How does an antibody hold on to a site where aromatic side chains, small polar groups and exposed backbone lie side by side? It has to cover the nonpolar surface without stranding hydrogen-bonding groups away from water. A patch of strands and loops on galectin from Electrophorus electricus poses this problem.

Target sequence: KCLFSLQNKSYTEPIPGGLKLGQALFFQGVVPSDCERFVIDLKTGTKDDGNIAFHFSACMSHVCCDTFRNRAWEKQYNTAWSPFAKGAAFDMFMVIKQEGYEVIVNGQMFCMFNHRMPLESWFVDQQLTLLSIKWTMLI

Starting antibody Fv: VH: EVQLVQSGAEVKKPGSSVKVSCKASGYTFTDSVMHWVRQAPGQGLEWIGEIAVSYDPAKYNQKFKDRATLTVDKSTSTAYMELSSLRSEDTAVYYCARGLLYDGELAFDVWGQGTLVTVSS VL: DIQMTQSPSSVSASVGDRVTITCKASQSIDDYLAWYQQKPGKSPKLLIYKAGNLQSGVPSRFSDSGSGTDFTLTISSLQPEDFATYFCQQAKSLPRTFGGGTKVEIK

Folding the sequences together gives this model.
Amino acid sequence: KCLFSLQNKSYTEPIPGGLKLGQALFFQGVVPSDCERFVIDLKTGTKDDGNIAFHFSACMSHVCCDTFRNRAWEKQYNTAWSPFAKGAAFDMFMVIKQEGYEVIVNGQMFCMFNHRMPLESWFVDQQLTLLSIKWTMLI
Amino acid sequence: EVQLVQSGAEVKKPGSSVKVSCKASGYTFTDSVMHWVRQAPGQGLEWIGEIAVSYDPAKYNQKFKDRATLTVDKSTSTAYMELSSLRSEDTAVYYCARGLLYDGELAFDVWGQGTLVTVSS
Amino acid sequence: DIQMTQSPSSVSASVGDRVTITCKASQSIDDYLAWYQQKPGKSPKLLIYKAGNLQSGVPSRFSDSGSGTDFTLTISSLQPEDFATYFCQQAKSLPRTFGGGTKVEIK
């Protein structure tokens, strides 16, 4: 389990001005050697039951993406392969395209998660199970 | 129609290598993960590894990591599995099996016809 | 590695019987389970994926239930074409692992 023995901490940061077409989030991190899963959420608010425009849940065997709104998860979008490996460093871009979020991992296009909600995600929320994840907004 | 067609049966001596091919047709090859599974006579199924056609590297069952090599040739829509340092225990039918990369199935929805590899001295 | 323990190893049944096959995972695999049918000399055929989802073209007499660690495949009214070996498979973790199989034989 990605959260097996670590405290599940949410680390929420605002996105100045919200997400806009052509912007990108850049993440850098290291997957712990005992990690089974990590999560990055792009949220429209800070409430525990707030909407999640883009839920990115990465396992070592596959990656699950979804949206949480109206107090429910929608239809899962799975990619049956994962670019992430235990103990490995990674770079990841989430590029805001008109069609959706383009995810690029280690320089290679990985998946596209189509927009389900308006571009109003004003917060990045990440679980600190990956103690070395950093992110920045790119224009 | 979606098809996976494998190369023919092989008889090999211990210590040698075998390379089984799997030709895909009827779908977009790059939208798939090709899996390799073997079945010894009268036995169950054992996963060897997977290769996502669009992504590197292949991933292996640790049991086979030092002996198995999975590759793809995008220009011919063909996947390959090479197994080296063969032993009599490697006698099995070797299958290729497709999983869709997207749409969340995570299962092997199309299988090749199988390739019998016999290892005998 | 996640072990998949399948039972029974074989079952003798008549056409029209209800057949139940169980599959237990050594740790939770959520709903990432698939079922395959294999006839002698043939490759496996996908029946059910991601626990509860029937593959296109598979008769509705096939169903499954379960999540987490305990899963069941049911054939509600066995037909002559259903005499085969059935395998479960987990897709949660690498390596992918299969149950040992259940051979459904004519009584």
């Amino acid at each position: 389990k990605c959260l097996f023995s670590l405290q599940n901490k949410s680390y929420t940061e605002p996105i100045p001005g919200g997400l806009k077409l052509g912007q990108a989030l850049f993440f850098q991190g290291v997957v712990p050697s005992d990690c089974e899963r990590f999560v990055i959420d792009l949220k429209t608010g800070t409430k525990d039951d707030g909407n999640i425009a883009f839920h990115f849940s990465a396992c070592m065997s596959h990656v699950c993406c979804d949206t949480f709104r109206n107090r429910a998860w929608e239809k899962q979008y799975n990619t049956a392969w994962s670019p992430f490996a235990k103990g490995a460093a990674f770079d990841m871009f989430m590029v805001i395209k008109q069609e959706g979020y383009e995810v690029i991992v280690n320089g290679q296009m990985f998946c596209m998660f189509n927009h389900r909600m308006p571009l109003e995600s004003w917060f990045v929320d990440q679980q600190l199970t990956l103690l070395s994840i950093k992110w920045t907004m790119l224009i | 129609e979606v098809q996976l067609v494998q190369s023919g049966a092989e008889v090999k001596k211990p210590g040698s290598s075998v390379k089984v091919s799997c030709k895909a047709s009827g779908y977009t090859f790059t939208d798939s993960v090709m899996h390799w599974v073997r079945q010894a006579p009268g036995q169950g199924l054992e996963w060897i590894g997977e290769i996502a056609v669009s992504y590197d590297p292949a991933k292996y069952n640790q049991k086979f990591k030092d002996r198995a090599t999975l590759t793809v040739d995008k220009s011919t829509s063909t996947a390959y599995m090479e197994l080296s340092s063969l032993r009599s225990e490697d006698t099995a039918v070797y299958y290729c099996a497709r999983g869709l990369l997207y749409d969340g199935e995570l299962a092997f929805d199309v299988w090749g016809q199988g390739t019998l590899v016999t290892v005998s001295s | 590695d996640i072990q998949m323990t399948q039972s029974p190893s074989s079952v003798s049944a008549s056409v029209g019987d209800r057949v139940t096959i169980t599959c237990k995972a050594s740790q939770s695999i959520d709903d990432y389970l698939a079922w395959y049918q294999q006839k002698p000399g043939k490759s496996p055929k996908l029946l059910i994926y991601k626990a509860g989802n029937l593959q296109s073209g598979v008769p509705s007499r096939f169903s499954d239930s379960g999540s987490g660690t305990d899963f069941t495949l049911t054939i509600s009214s066995l037909q002559p074409e259903d005499f085969a070996t059935y395998f479960c498979q987990q897709a949660k973790s690498l390596p992918r692992t299969f149950g040992g199989g259940t051979k459904v034989e004519i009584k």

Every structure and binding effect described here is a computed prediction, and none has been measured. Residues are numbered sequentially along each chain, not by an antibody scheme. Each design is made from the incumbent, the best so far, which at first is the starting Fv.

Q: What happens with heavy-chain L101M and light-chain S93R?

A: Predicted affinity is far lower, and the incumbent stays. Heavy-chain Leu101, in CDR-H3, rests against target Thr79 and shares a backbone hydrogen bond with target Ala80, while light-chain Ser93, in CDR-L3, only grazes target Ser61. The mutant cannot be placed reliably on the target, so contacts cannot say which mutation does the harm.

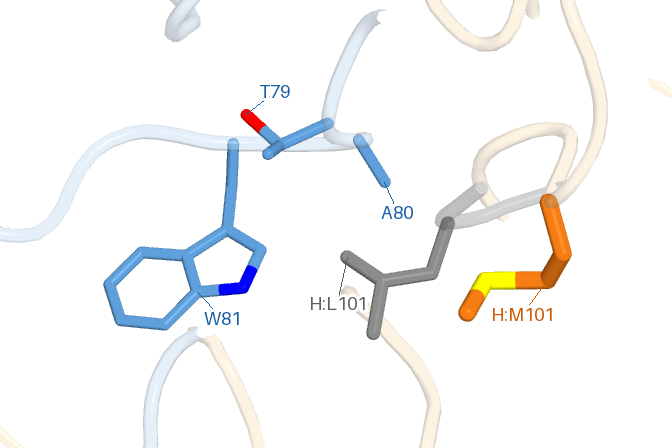
Heavy-chain L101M by target Thr79, Ala80 and Trp81, with the old side chain gray, the new one orange and target residues blue. These views use one predicted model apiece and draw its polar contacts as dashes; the description keeps to bonds found in a majority of the models.

Q: How does heavy-chain P57E fare alongside light-chain K92F/R96F?

A: This design is a better predicted binder and becomes the incumbent. In CDR-H2, Glu57 lies against target Trp81, which proline hardly reached. In CDR-L3, Phe96 settles on target Ser61, which arginine only brushed, and Phe92 keeps the backbone hydrogen bond to that serine.

Elsewhere, heavy-chain Glu50 meets target Trp81 and light-chain Asp30 gains a salt bridge to target Arg37, though heavy-chain Ser54 loses its bond to target Gln108. Closer packing and less positive charge may both help, but no single mutation can take the credit.

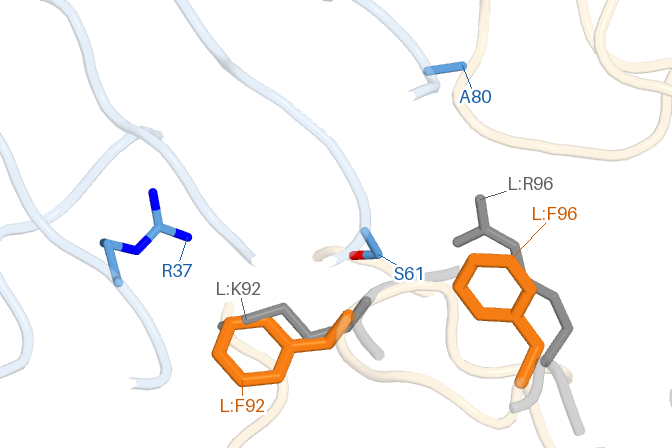
Light-chain K92F/R96F with target Arg37, Ser61 and Ala80.

Q: What comes of heavy-chain Y55W/L101R/D103T?

A: The result is a much poorer predicted binder, and it is set aside. In CDR-H2, Trp55 contacts target Trp81, Gln108 and Phe110 but lacks tyrosine's hydrogen bond to the Phe110 backbone. In CDR-H3, Arg101 loses leucine's hold on target Thr79 and Ala80. Thr103 gives up aspartate's packing on target Tyr77 and backbone bond to Asn78, and heavy-chain Tyr102 comes off target Tyr77 and Thr79. A loosened CDR-H3 is a plausible cause.

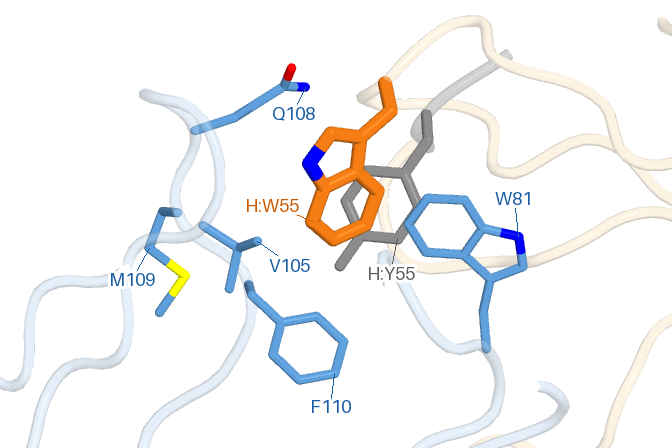
Heavy-chain Y55W among target Trp81, Gln108, Met109 and Phe110.

Q: And heavy-chain A52P/L101M with light-chain F92K?

A: Predicted affinity is much lower, so the incumbent stands. The mutated positions explain little: heavy-chain Pro52, in CDR-H2, still touches target Trp81, and light-chain Lys92 keeps its backbone bond. Heavy-chain Met101 stays bonded to target Ala80 but shifts its packing from Thr79 to Trp81. The cost may lie elsewhere, as the salt bridge to target Arg37 disappears and heavy-chain Tyr55 moves its hydrogen bond from target Phe110 to Val105.

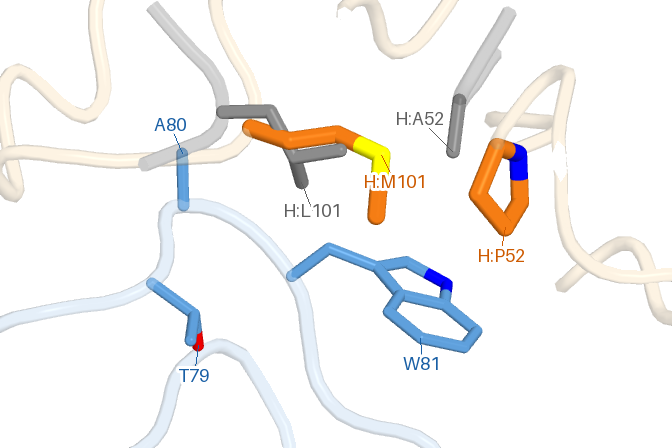
Heavy-chain A52P/L101M beside target Thr79, Ala80 and Trp81.

Q: What does heavy-chain Y55F do alone?

A: Predicted affinity is higher, and the mutation is carried forward. Removing the hydroxyl sacrifices the hydrogen bond to the backbone of target Phe110, but the ring now packs against that residue as well as Trp81 and Gln108. A buried hydroxyl must repay the cost of leaving water, and this one perhaps does not.

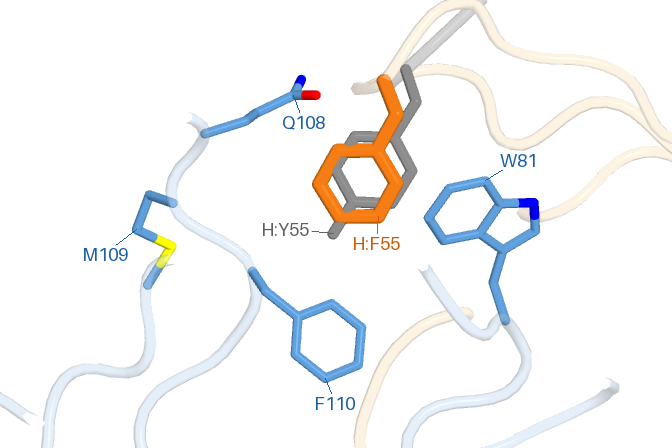
Heavy-chain Y55F with target Trp81, Gln108, Met109 and Phe110.

Q: Where does heavy-chain E57T lead?

A: Predicted affinity is about the same, and the incumbent keeps Glu57. Threonine leans on target Trp81 as glutamate does, which suggests that this contact needs no negative charge.

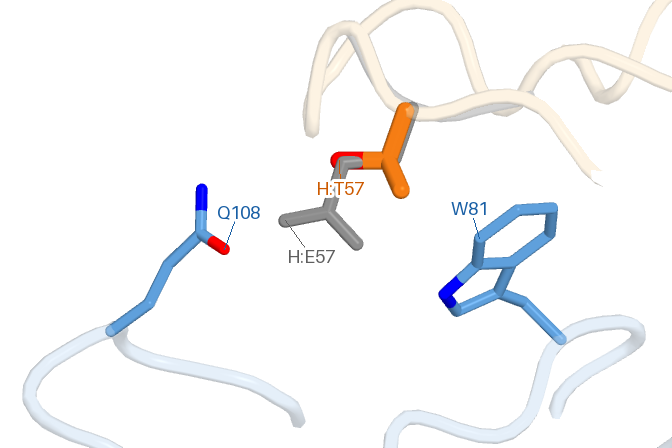
Heavy-chain E57T near target Trp81 and Gln108.

Q: What about heavy-chain G99T with light-chain A91V?

A: The pair makes a better predicted binder, the new incumbent. In CDR-H3, Thr99 reaches target Ala80, where glycine had no lasting contact. In CDR-L3, Val91 only skims target Ser61 and His62, as alanine did. Heavy-chain Gly104 gains a backbone hydrogen bond to target Asn78, while heavy-chain Leu101 leaves target Thr79. Filling space beside Ala80 may be the benefit, although neither mutation is tested alone.

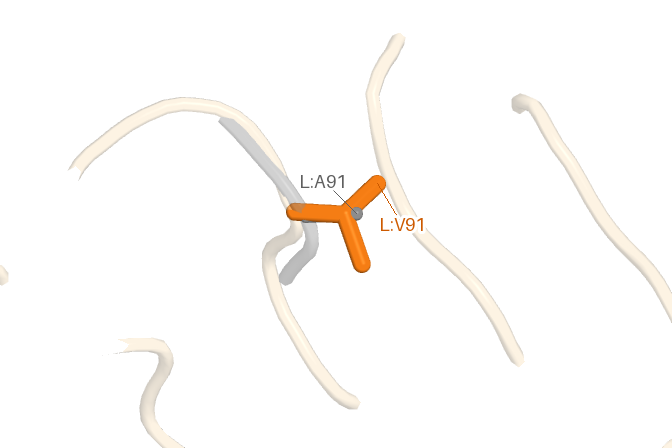
Light-chain A91V, with no target residue near enough to draw.

Q: How does heavy-chain L101Y compare?

A: Predicted affinity is far lower, and leucine stays. The backbone bond to target Ala80 survives, but other heavy-chain contacts go: Glu50 with target Trp81, Thr99 with target Ala80, and the Asp103 salt bridge to target Lys75. This mutation acts alone, so position 101 clearly matters to the prediction, possibly because a bulky ring displaces its neighbours.

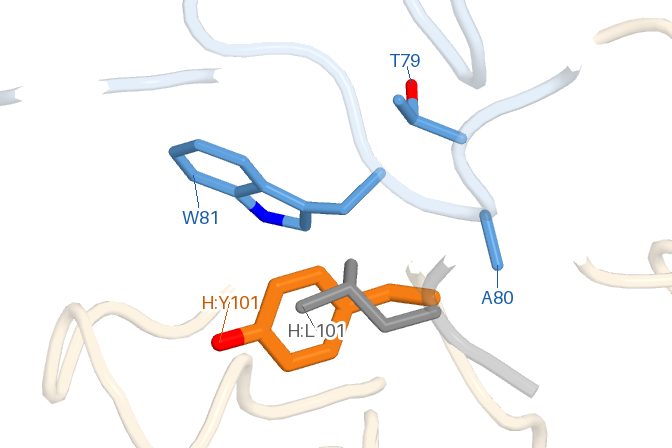
Heavy-chain L101Y next to target Thr79, Ala80 and Trp81.

Q: What is the effect of light-chain F92Q?

A: The design is about as good a predicted binder as the incumbent, which remains. Both residues bond to target Ser61 through their backbone, which probably explains why the swap matters little.

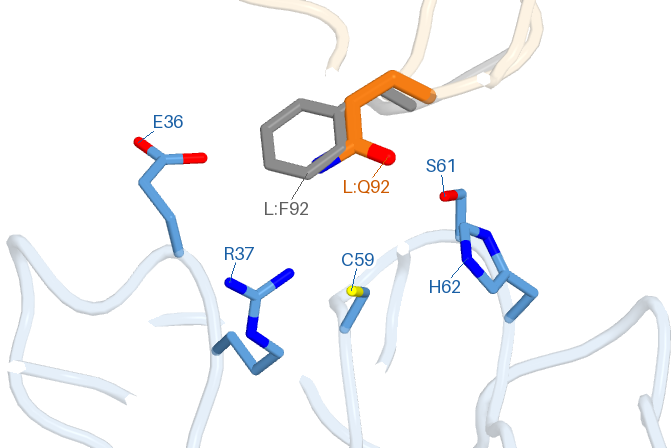
Light-chain F92Q with target Glu36, Arg37, Ser61 and His62.

Q: And light-chain V91Y?

A: Predicted affinity is essentially unchanged, so valine is retained. Tyrosine likewise makes only glancing contact with target Ser61 and His62. Heavy-chain Thr99 loses its contact with target Ala80 at no evident cost, a reason not to overrate that interaction.

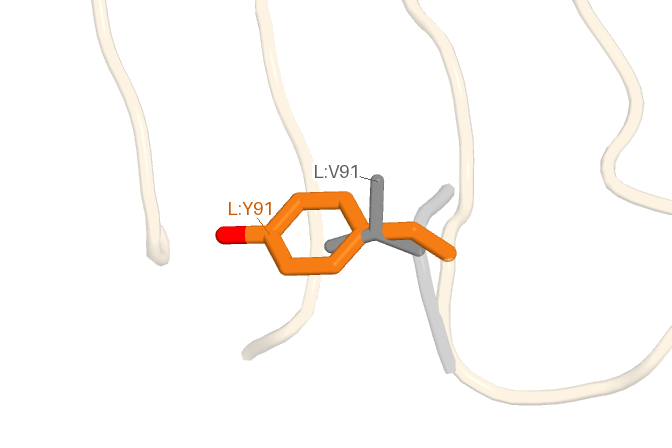
Light-chain V91Y, with no target residue within drawing range.

Q: What follows from heavy-chain L101M/L106F with light-chain G52Y?

A: This is a poorer predicted binder and is not kept. Heavy-chain Met101 retains its backbone bond and adds contact with target Trp81. Phe106, also in CDR-H3, covers target His62, Asn78 and Ala80 just as leucine does. Position 52 in CDR-L2 has no stable contact either way. Heavy-chain Glu50 and Lys59 both lose their packing on target Trp81, hinting that the new side chains disturb the fit around it.

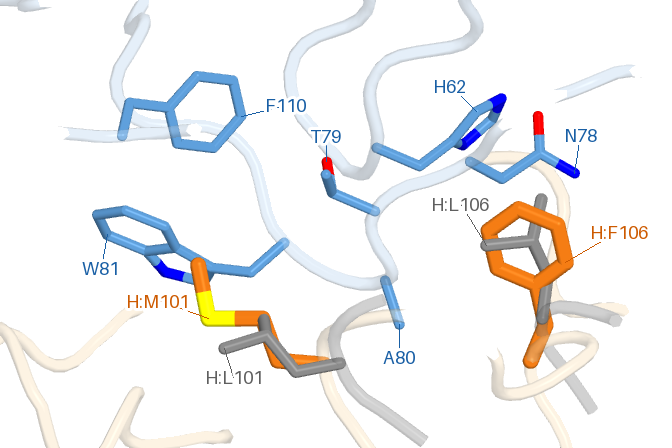
Heavy-chain L101M/L106F among target His62, Asn78, Ala80 and Trp81.

Q: How does heavy-chain F55H do with light-chain Y32S/K50R?

A: Predicted affinity is lower, and the incumbent holds. Heavy-chain His55 loses phenylalanine's packing on target Trp81 and Phe110. In CDR-L1, Ser32 falls short of target His62 and Cys64, which tyrosine covers. In CDR-L2, Arg50 trades lysine's hydrogen bond to target Gln76 for a faint touch. Each mutation removes an interaction, so all may contribute.

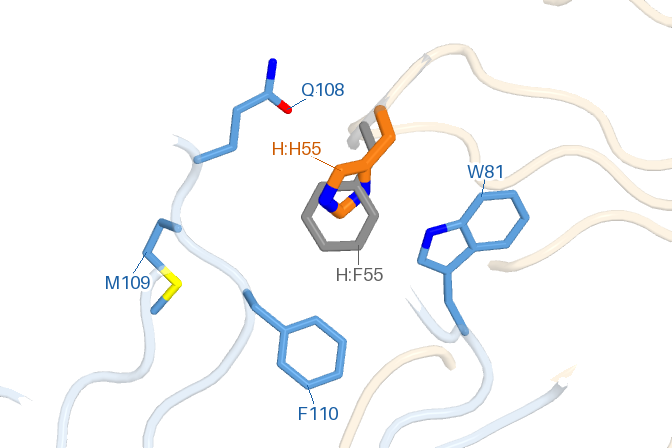
Heavy-chain F55H beside target Trp81, Gln108, Met109 and Phe110.

Q: What of heavy-chain V33E/K59V with light-chain K50Y?

A: A far poorer predicted binder results, and it is dropped. In the incumbent, Val33 of CDR-H1 sits against target Ala80. Lys59 of CDR-H2 lies along target Trp81 and bonds to the backbone of Met60 and Ser82, while light-chain Lys50 bonds to target Gln76. The mutant has no dependable modelled complex, so it is only an inference that burying a charge and removing these amino groups does the damage.

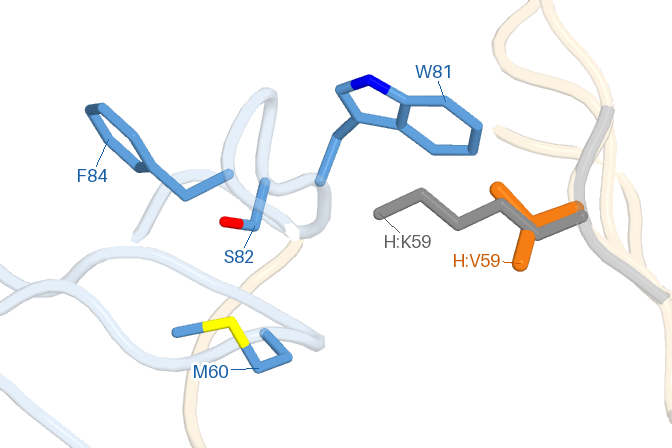
Heavy-chain K59V laid onto the earlier design's pose, with target Met60, Trp81, Ser82 and Phe84.

Q: What happens with heavy-chain L101H/Y102D and light-chain Y32G?

A: Predicted affinity is much lower, leaving the incumbent in place. Heavy-chain Tyr102 normally nestles against target Tyr77, Thr79 and Cys111 and bonds to the Phe110 backbone. The design removes that ring and the one on target His62 and Cys64, and also replaces the leucine bonded to target Ala80. Lost aromatic packing may contribute, but the modelled arrangement is too uncertain to tell.

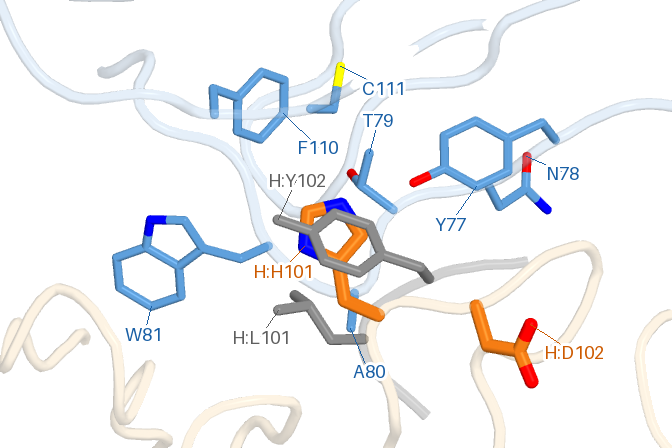
Heavy-chain L101H/Y102D with target Tyr77, Thr79, Ala80, Phe110 and Cys111.

The best design overall carries heavy-chain Y55F/P57E/G99T and light-chain A91V/K92F/R96F. Its predicted affinity is far higher than that of the start, and its interface is modelled with confidence.

Final sequence: VH: EVQLVQSGAEVKKPGSSVKVSCKASGYTFTDSVMHWVRQAPGQGLEWIGEIAVSFDEAKYNQKFKDRATLTVDKSTSTAYMELSSLRSEDTAVYYCARTLLYDGELAFDVWGQGTLVTVSS VL: DIQMTQSPSSVSASVGDRVTITCKASQSIDDYLAWYQQKPGKSPKLLIYKAGNLQSGVPSRFSDSGSGTDFTLTISSLQPEDFATYFCQQVFSLPFTFGGGTKVEIK

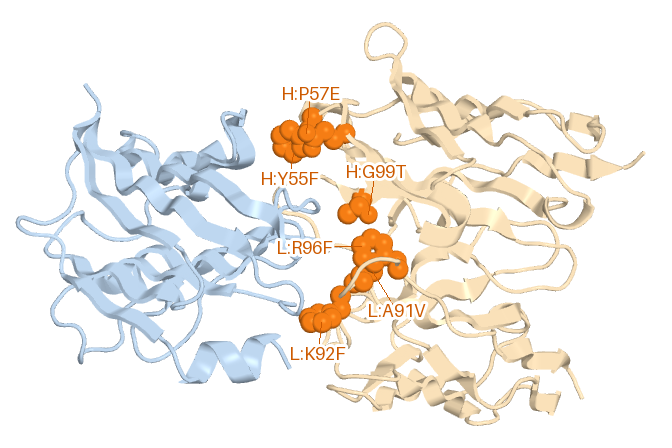
The whole final complex, with the target pale blue, the binder pale orange and side chains that differ from the start as orange spheres.

The predictions favor a binder that closely surrounds target Ala80 and Trp81. Heavy-chain Val33, Thr99 and Leu106 meet the alanine, while heavy-chain Glu50, Ala52, Phe55, Glu57 and Lys59 meet the tryptophan. The clearest preferences are a plain phenyl ring at heavy-chain 55 and leucine at heavy-chain 101. Every design replacing that leucine fares worse, though only tyrosine is tested alone.

On the weaker evidence of combined mutations, the predictions also favor aromatic rings at heavy-chain 102 and light-chain 32 and 96, hydrogen-bonding lysines at heavy-chain 59 and light-chain 50, and aspartates at heavy-chain 103 and light-chain 30 facing target Lys75 and Arg37. There is more freedom at heavy-chain 57, which accepts threonine, and at light-chain 91 and 92, which accept tyrosine and glutamine respectively. What they disfavor is added bulk or charge beside target Ala80, and small or polar replacements for the rings that cover target Tyr77, Phe110 and His62.